# Shaping an antibody against a DUF4142 protein

The target is the DUF4142 domain-containing protein from Mucilaginibacter corticis: MTVLPAGLDAEHQAKSDSLSKLSGSAFDKAYVAAMVEGHQKTLALMQSEASGGKDADLKAFATKTAPVVQHHLEEIQKIQTNLK

The starting antibody Fv, with its heavy (H:) and light (L:) chains each numbered sequentially: VH: EVQLLESGPELVRLGASVKVSCKASGYSFDKYIMYWVKQSHGKSLEWIGYIFPDDGLTSYNQKFKGKATLTVDKSSSTAFMHLNSLTSEDSAVYYCARTDIGSKYAIGMAYWGQGTSVTVSS VL: DIVMTQAAPSVPVTPGESVSISCRSSKSVVDFFGITELYWFLQRPGQSPQLLIYRVSNRASGVPDRFSGSGSGTAFTLRISKVEAEDVGVYYCMQDHLMRPTFGGGTKLDVK

All structures and binding outcomes here are computed predictions, not laboratory measurements.

## The loops along the target's helical surface

Candidate 1 combines H:F52L and L:M99A. H:F52 rests against target A56, K59 and A60, and L:M99 against A60, F61 and K64 (target residues carry no prefix). Does the pair favour binding or disfavour it?

Prediction: It favours binding, and this becomes the running best. The leucine keeps K59 and A60, and the alanine keeps A60 and F61. K64 trades its salt bridge with L:E37 for a hydrogen bond with H:Y35, while H:Y50 lets go of A56. H:K104 gains packing against E74, and H:A106 against P67. Smaller side chains may let the surfaces settle together, though neither mutation can be credited alone.

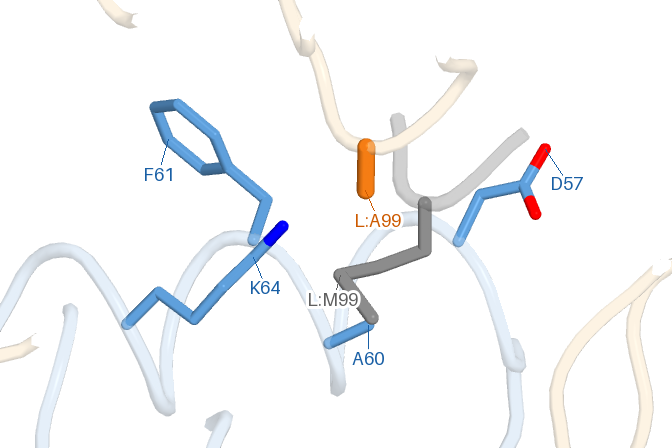
L:M99A beside target D57, A60, F61 and K64, with the old side chain gray, the new one orange and target residues blue. Here and below, any dashes link polar atoms that lie close in one sampled model; the text counts only contacts that most of the models share.

Candidate 2 makes L:I35Y in CDR-L1, where the isoleucine leans on V68. Could this cost the binder some of its grip?

Prediction: Yes, the grip loosens sharply. No reliable bound arrangement emerges, so there are no new contacts to read. The larger ring may be hard to fit among its present neighbours.

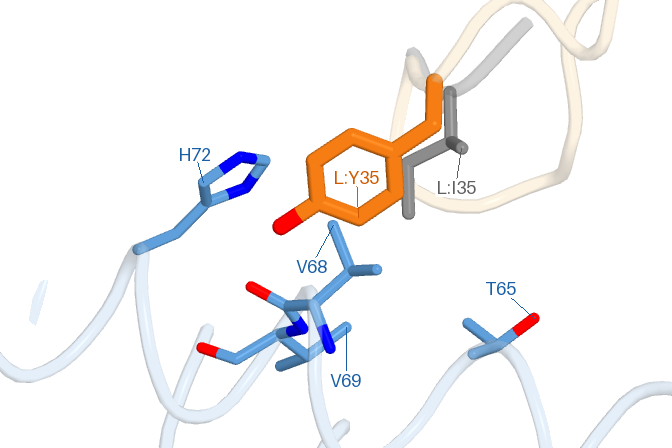
L:I35Y overlaid on the earlier pose, with target T65, V68, V69 and H72.

Candidate 3 pairs H:M109I with L:E37Q. Neither original residue touches the target steadily in the running best. Which tag fits: better, worse or tie?

Prediction: Worse by far, with no dependable placement on the target. Direct contacts do not explain this; one or both residues may support the shape of the loops.

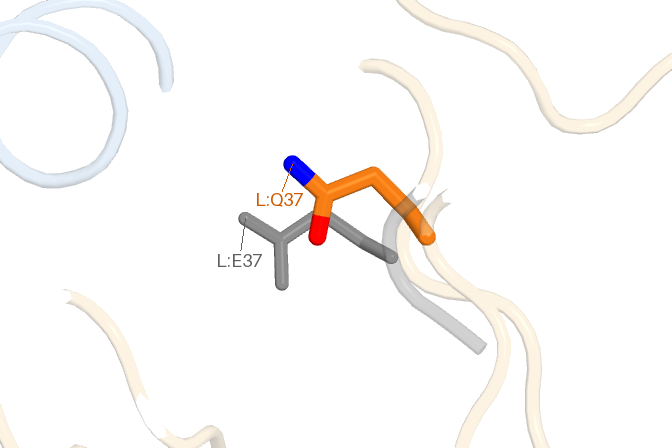
L:E37Q overlaid on the earlier pose, with no target residue near enough to draw.

## Around target D57, K59, K64 and V68

Candidate 4 carries H:Y35F and H:G102N. The tyrosine hydrogen-bonds to K64, and the glycine grazes P67. Do these mutations help binding or hinder it?

Prediction: They hinder it greatly, leaving the complex uncertain. Phenylalanine lacks the hydroxyl that can bond to lysine, a plausible cause, although replacing a flexible glycine could also strain CDR-H3.

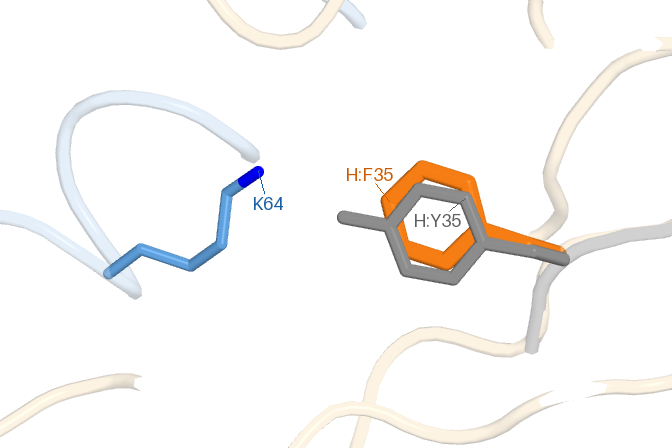
H:Y35F overlaid on the earlier pose, with target K64.

Candidate 5 makes H:D54Y and H:S59G in CDR-H2. The aspartate forms a salt bridge with K59, and the serine a hydrogen bond with D57. Could the binder's hold suffer?

Prediction: Yes, badly, and no convincing binding position appears. One mutation removes a charge and the other a hydroxyl, so either lost polar link could be responsible.

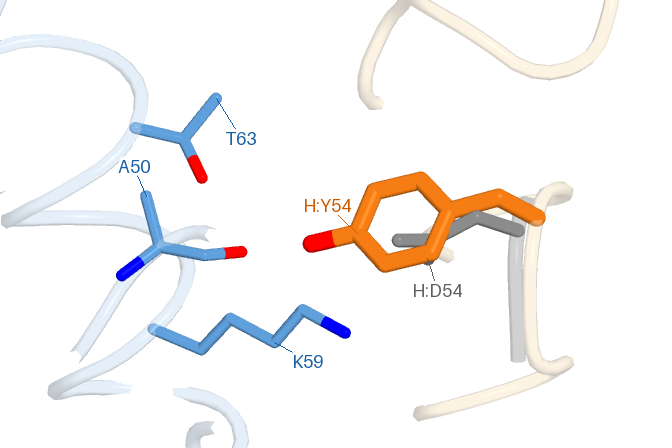
H:D54Y overlaid on the earlier pose, with target A50, K59 and T63.

Candidate 6 joins H:Y50R to H:Y105I. H:Y50 hydrogen-bonds to D57 and lies against A60, while H:Y105 only brushes P67. Is this better, worse or a tie?

Prediction: Much worse, without a trustworthy docked structure. Arginine might seem a natural partner for D57, but it may fit poorly in the ring's place or repel L:R100, which already pairs there. H:Y105I could also contribute.

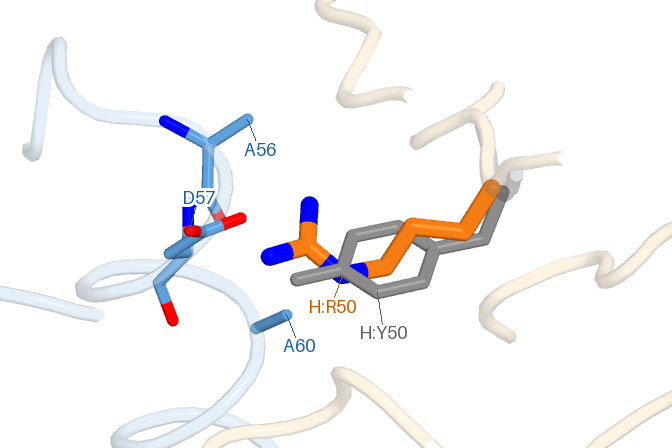
H:Y50R overlaid on the earlier pose, with target A56, D57 and A60.

Candidate 7 is L:R100D alone. This CDR-L3 arginine lies against D57 and forms a salt bridge with it. Is binding favoured or disfavoured?

Prediction: Strongly disfavoured, and the binder cannot be placed with confidence. The likely reason is that an attraction becomes a repulsion between acidic side chains.

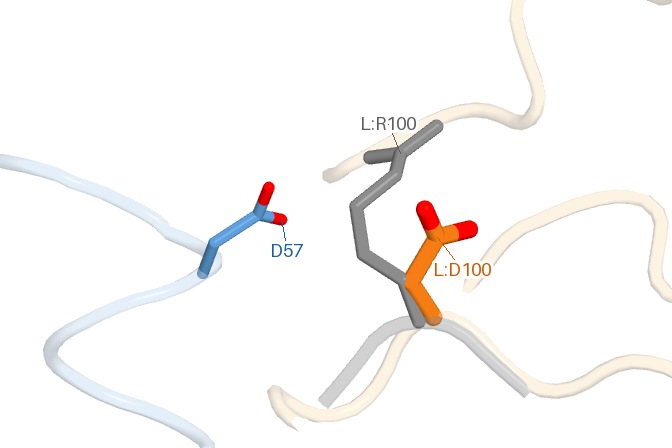
L:R100D overlaid on the earlier pose, with target D57.

Candidate 8, L:I35E, replaces the isoleucine that touches V68. Could it weaken the grip?

Prediction: Yes, severely, with no clear bound arrangement. A carboxylate is costly to strip of water, and valine offers it no polar partner, which probably accounts for the loss.

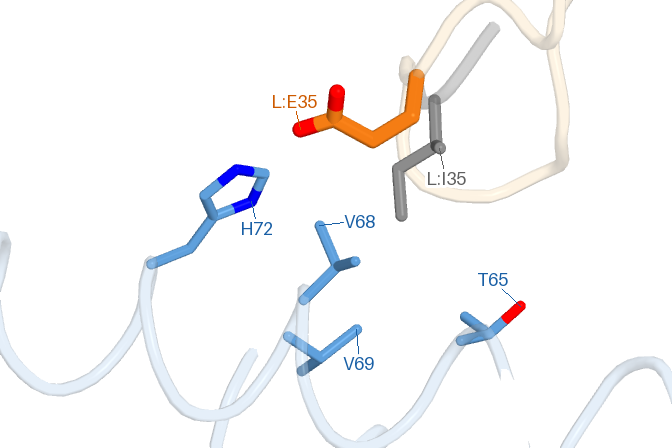
L:I35E overlaid on the earlier pose, with target T65, V68, V69 and H72.

## CDR-H1 and the nonpolar contacts

Candidate 9 makes H:Y32N, at a CDR-H1 position with no lasting target contact. Would you tag it better, worse or tie?

Prediction: Better, and H:Y32N joins the running best. The asparagine makes no lasting contact either, but H:L52 now reaches A56. The benefit may be indirect, and the contacts do little to explain it.

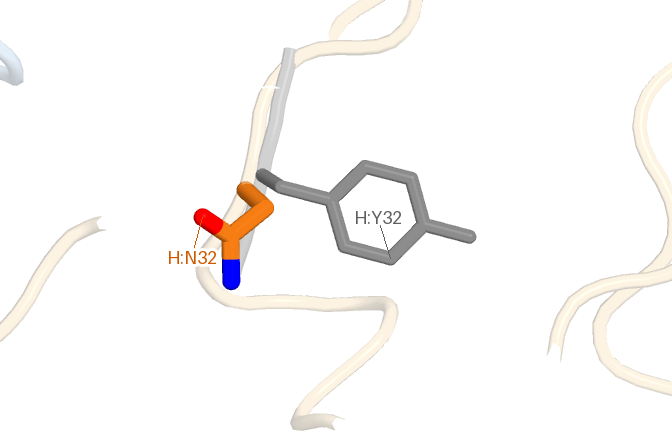
H:Y32N, with no target residue near enough to draw.

Candidate 10 combines H:L57F and L:L98F. The first leucine sits against K54 and A56, the second against F61. Do the rings favour binding or disfavour it?

Prediction: They disfavour it. Both keep their partners, with H:F57 adding K59 and L:F98 adding target L58, but the binder shifts. H:Y50 gains hydrogen bonds to the backbone of A56 and D57, while H:L52 leaves A56 and H:D54 loses its salt bridge with K59. The added bulk seems to disturb more than it supplies.

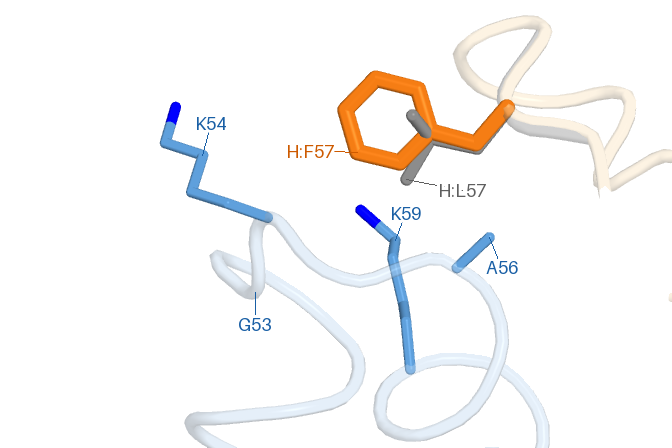
H:L57F with target G53, K54, A56 and K59, the old binder overlaid on the new pose.

Candidate 11 pairs L:F33M with L:I35Y. The phenylalanine covers T42, M46, F61 and T65, and the isoleucine meets V68. Could this cost the binder some grip?

Prediction: No, the grip tightens, and both mutations enter the running best. L:M33 keeps only T42, but L:Y35 spreads across T65, V68 and V69, and L:F32 picks up T42 and F61. H:L52 loses A56.

The same tyrosine fares very poorly in candidate 2. A flexible methionine nearby may let the loop accommodate it, although H:Y32N is now present too, so that explanation is not isolated.

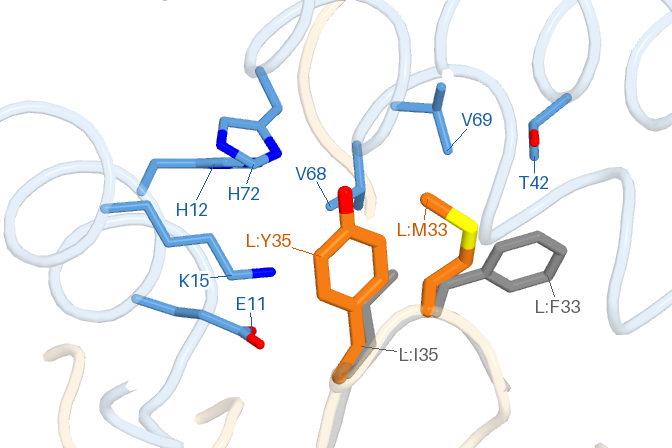
L:I35Y and L:F33M with target E11, H12, K15, T42, V68, V69 and H72, the old binder overlaid on the new pose.

Candidate 12 makes H:Y35H, changing the tyrosine that hydrogen-bonds to K64. Better, worse or tie?

Prediction: Far worse. Histidine finds no steady partner on the target, L:F32 loses T42, and L:A99 loses F61. New contacts from H:Y50 to A56 and the D57 backbone do not compensate. Histidine can form hydrogen bonds, but is probably too short to make this one.

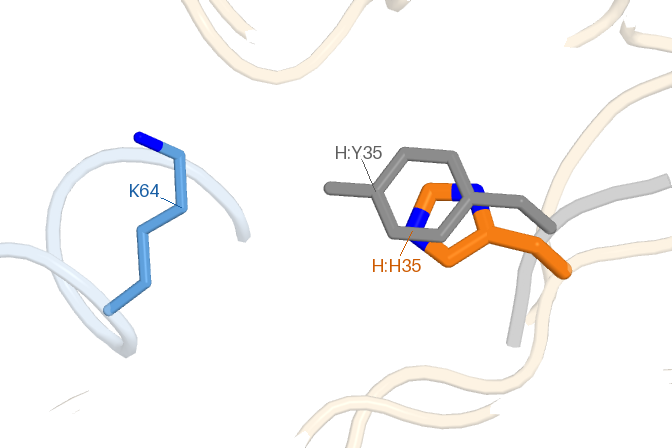
H:Y35H beside target K64.

## The rim near target L8 and A10

Candidate 13 is L:T36I, at a threonine with no consistent target contact. Does it help binding or hinder it?

Prediction: Neither, it seems, and the running best is unchanged. The isoleucine just skims target L8, probably too lightly for its hydrophobic surface to matter.

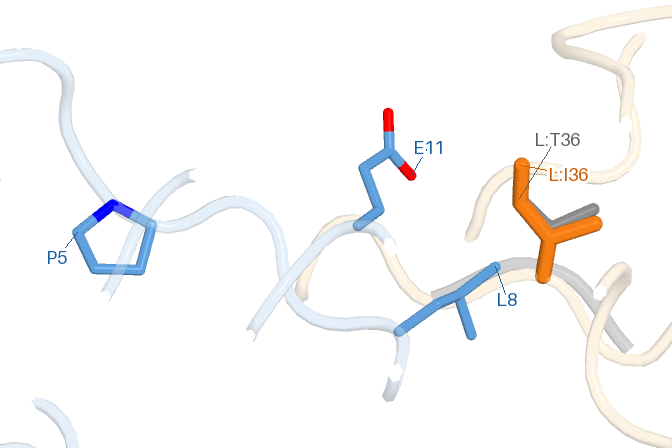
L:T36I beside target P5, L8 and E11.

Candidate 14 makes L:S57D in CDR-L2, where the serine has a glancing contact with A10. Could the hold slacken?

Prediction: No, it stays about as before, and the mutation is not kept. The aspartate has no steady contact, suggesting that its charge can remain in water at this edge.

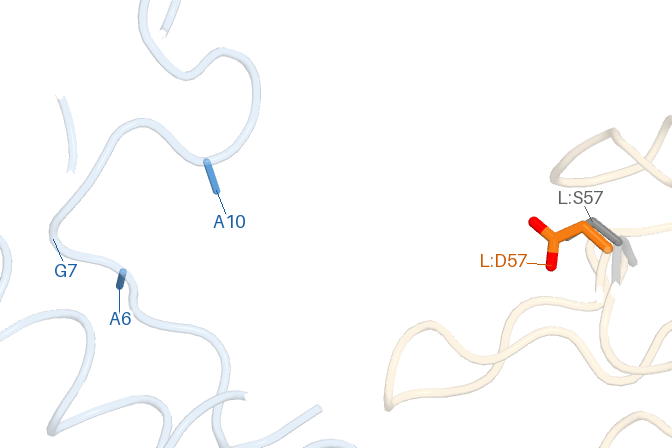
L:S57D beside target A6, G7 and A10.

## The surface from target K59 to K64

Candidate 15 combines H:L52F, restoring the starting residue, with L:D31G. The leucine touches K59 and A60, and the aspartate lies against F61. Which tag applies: better, worse or tie?

Prediction: Worse. H:F52 and H:Y50 regain A56, but L:G31 makes no stable contact. H:I33 also loses K64, L:L98 loses F61, and L:A99 loses A60. Either the larger ring or a floppier CDR-L1 could be loosening the central packing.

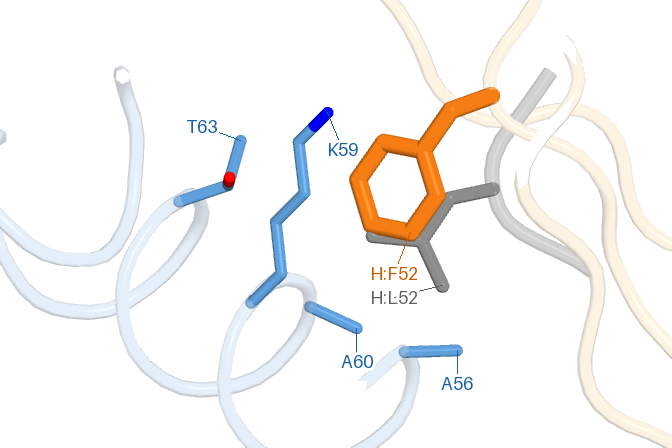
H:L52F beside target A56, K59, A60 and T63.

Candidate 16 carries H:D55L and H:Y105I. The aspartate forms a salt bridge with K59, and the tyrosine lightly touches P67. Does the pair favour binding or disfavour it?

Prediction: It disfavours binding heavily, yielding no reliable complex. Leucine cannot replace the charge pairing with K59. However, H:Y105I also appears in candidate 6, so the loss of that tyrosine may matter in both.

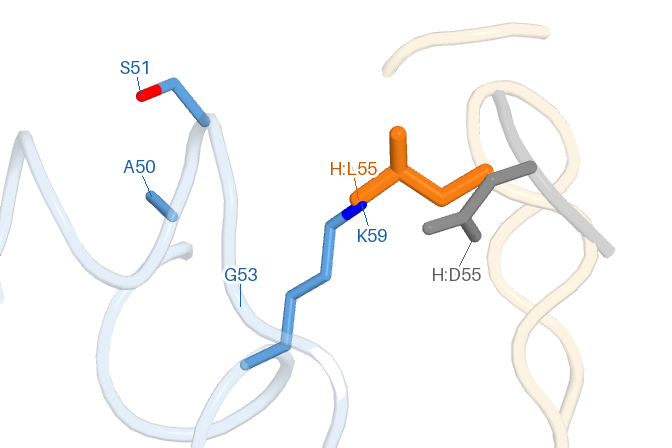
H:D55L overlaid on the earlier pose, with target A50, S51, G53 and K59.

Candidate 17 pairs H:Y35W with H:T58D. The tyrosine bonds to K64, while the threonine only just reaches A56. Could the binder lose some grip?

Prediction: Yes, a great deal. Tryptophan makes no lasting target contact, H:D58 still only grazes A56, and H:Y50 gains contacts with A56 and the D57 backbone. The lost K64 bond is the likeliest cause, since every replacement tried for H:Y35 lacks its hydroxyl and fares badly, but H:T58D may share responsibility.

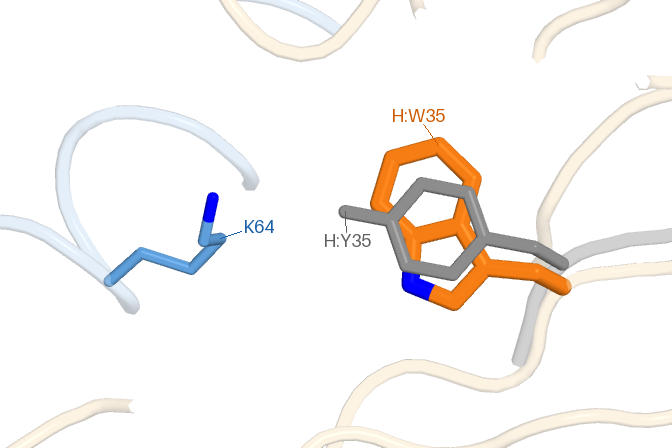
H:Y35W beside target K64.

## The whole interface

The overall best is candidate 11, carrying H:Y32N, H:F52L, L:F33M, L:I35Y and L:M99A. It is predicted to bind far better than the starting design, with a confidently modelled interface.

Its sequence: VH: EVQLLESGPELVRLGASVKVSCKASGYSFDKNIMYWVKQSHGKSLEWIGYILPDDGLTSYNQKFKGKATLTVDKSSSTAFMHLNSLTSEDSAVYYCARTDIGSKYAIGMAYWGQGTSVTVSS VL: DIVMTQAAPSVPVTPGESVSISCRSSKSVVDFMGYTELYWFLQRPGQSPQLLIYRVSNRASGVPDRFSGSGSGTAFTLRISKVEAEDVGVYYCMQDHLARPTFGGGTKLDVK

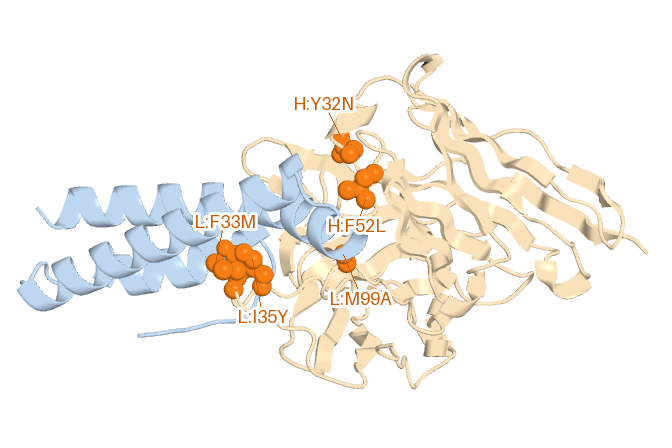
The final complex, with the target pale blue, the binder pale orange and side chains that differ from the start as orange spheres.

The predictions favour a binder that gives the target's charges suitable partners. D57 takes the positive L:R100 and hydrogen bonds from H:Y50 and H:S59. K59 takes the acidic H:D54 and H:D55, K64 takes L:D96 and the hydroxyl of H:Y35, and E74 pairs with H:K104. Single mutations support the importance of L:R100 and H:Y35; the others rest on paired mutations or modelled contacts alone.

Around A56, A60 and F61, the predictions favour modest nonpolar side chains: leucine at H:52, H:57 and L:98, and alanine at L:99. The patch at T65, V68 and V69 suits an uncharged packing residue at L:35, with tyrosine favoured only in a design that also has L:M33 and H:N32. The changes tried at the rim offer no clear gain. The predictions argue against acids at L:35 or L:100, replacing H:Y35, stripping D57 or K59 of their partners, and enlarging H:L57 and L:L98 together.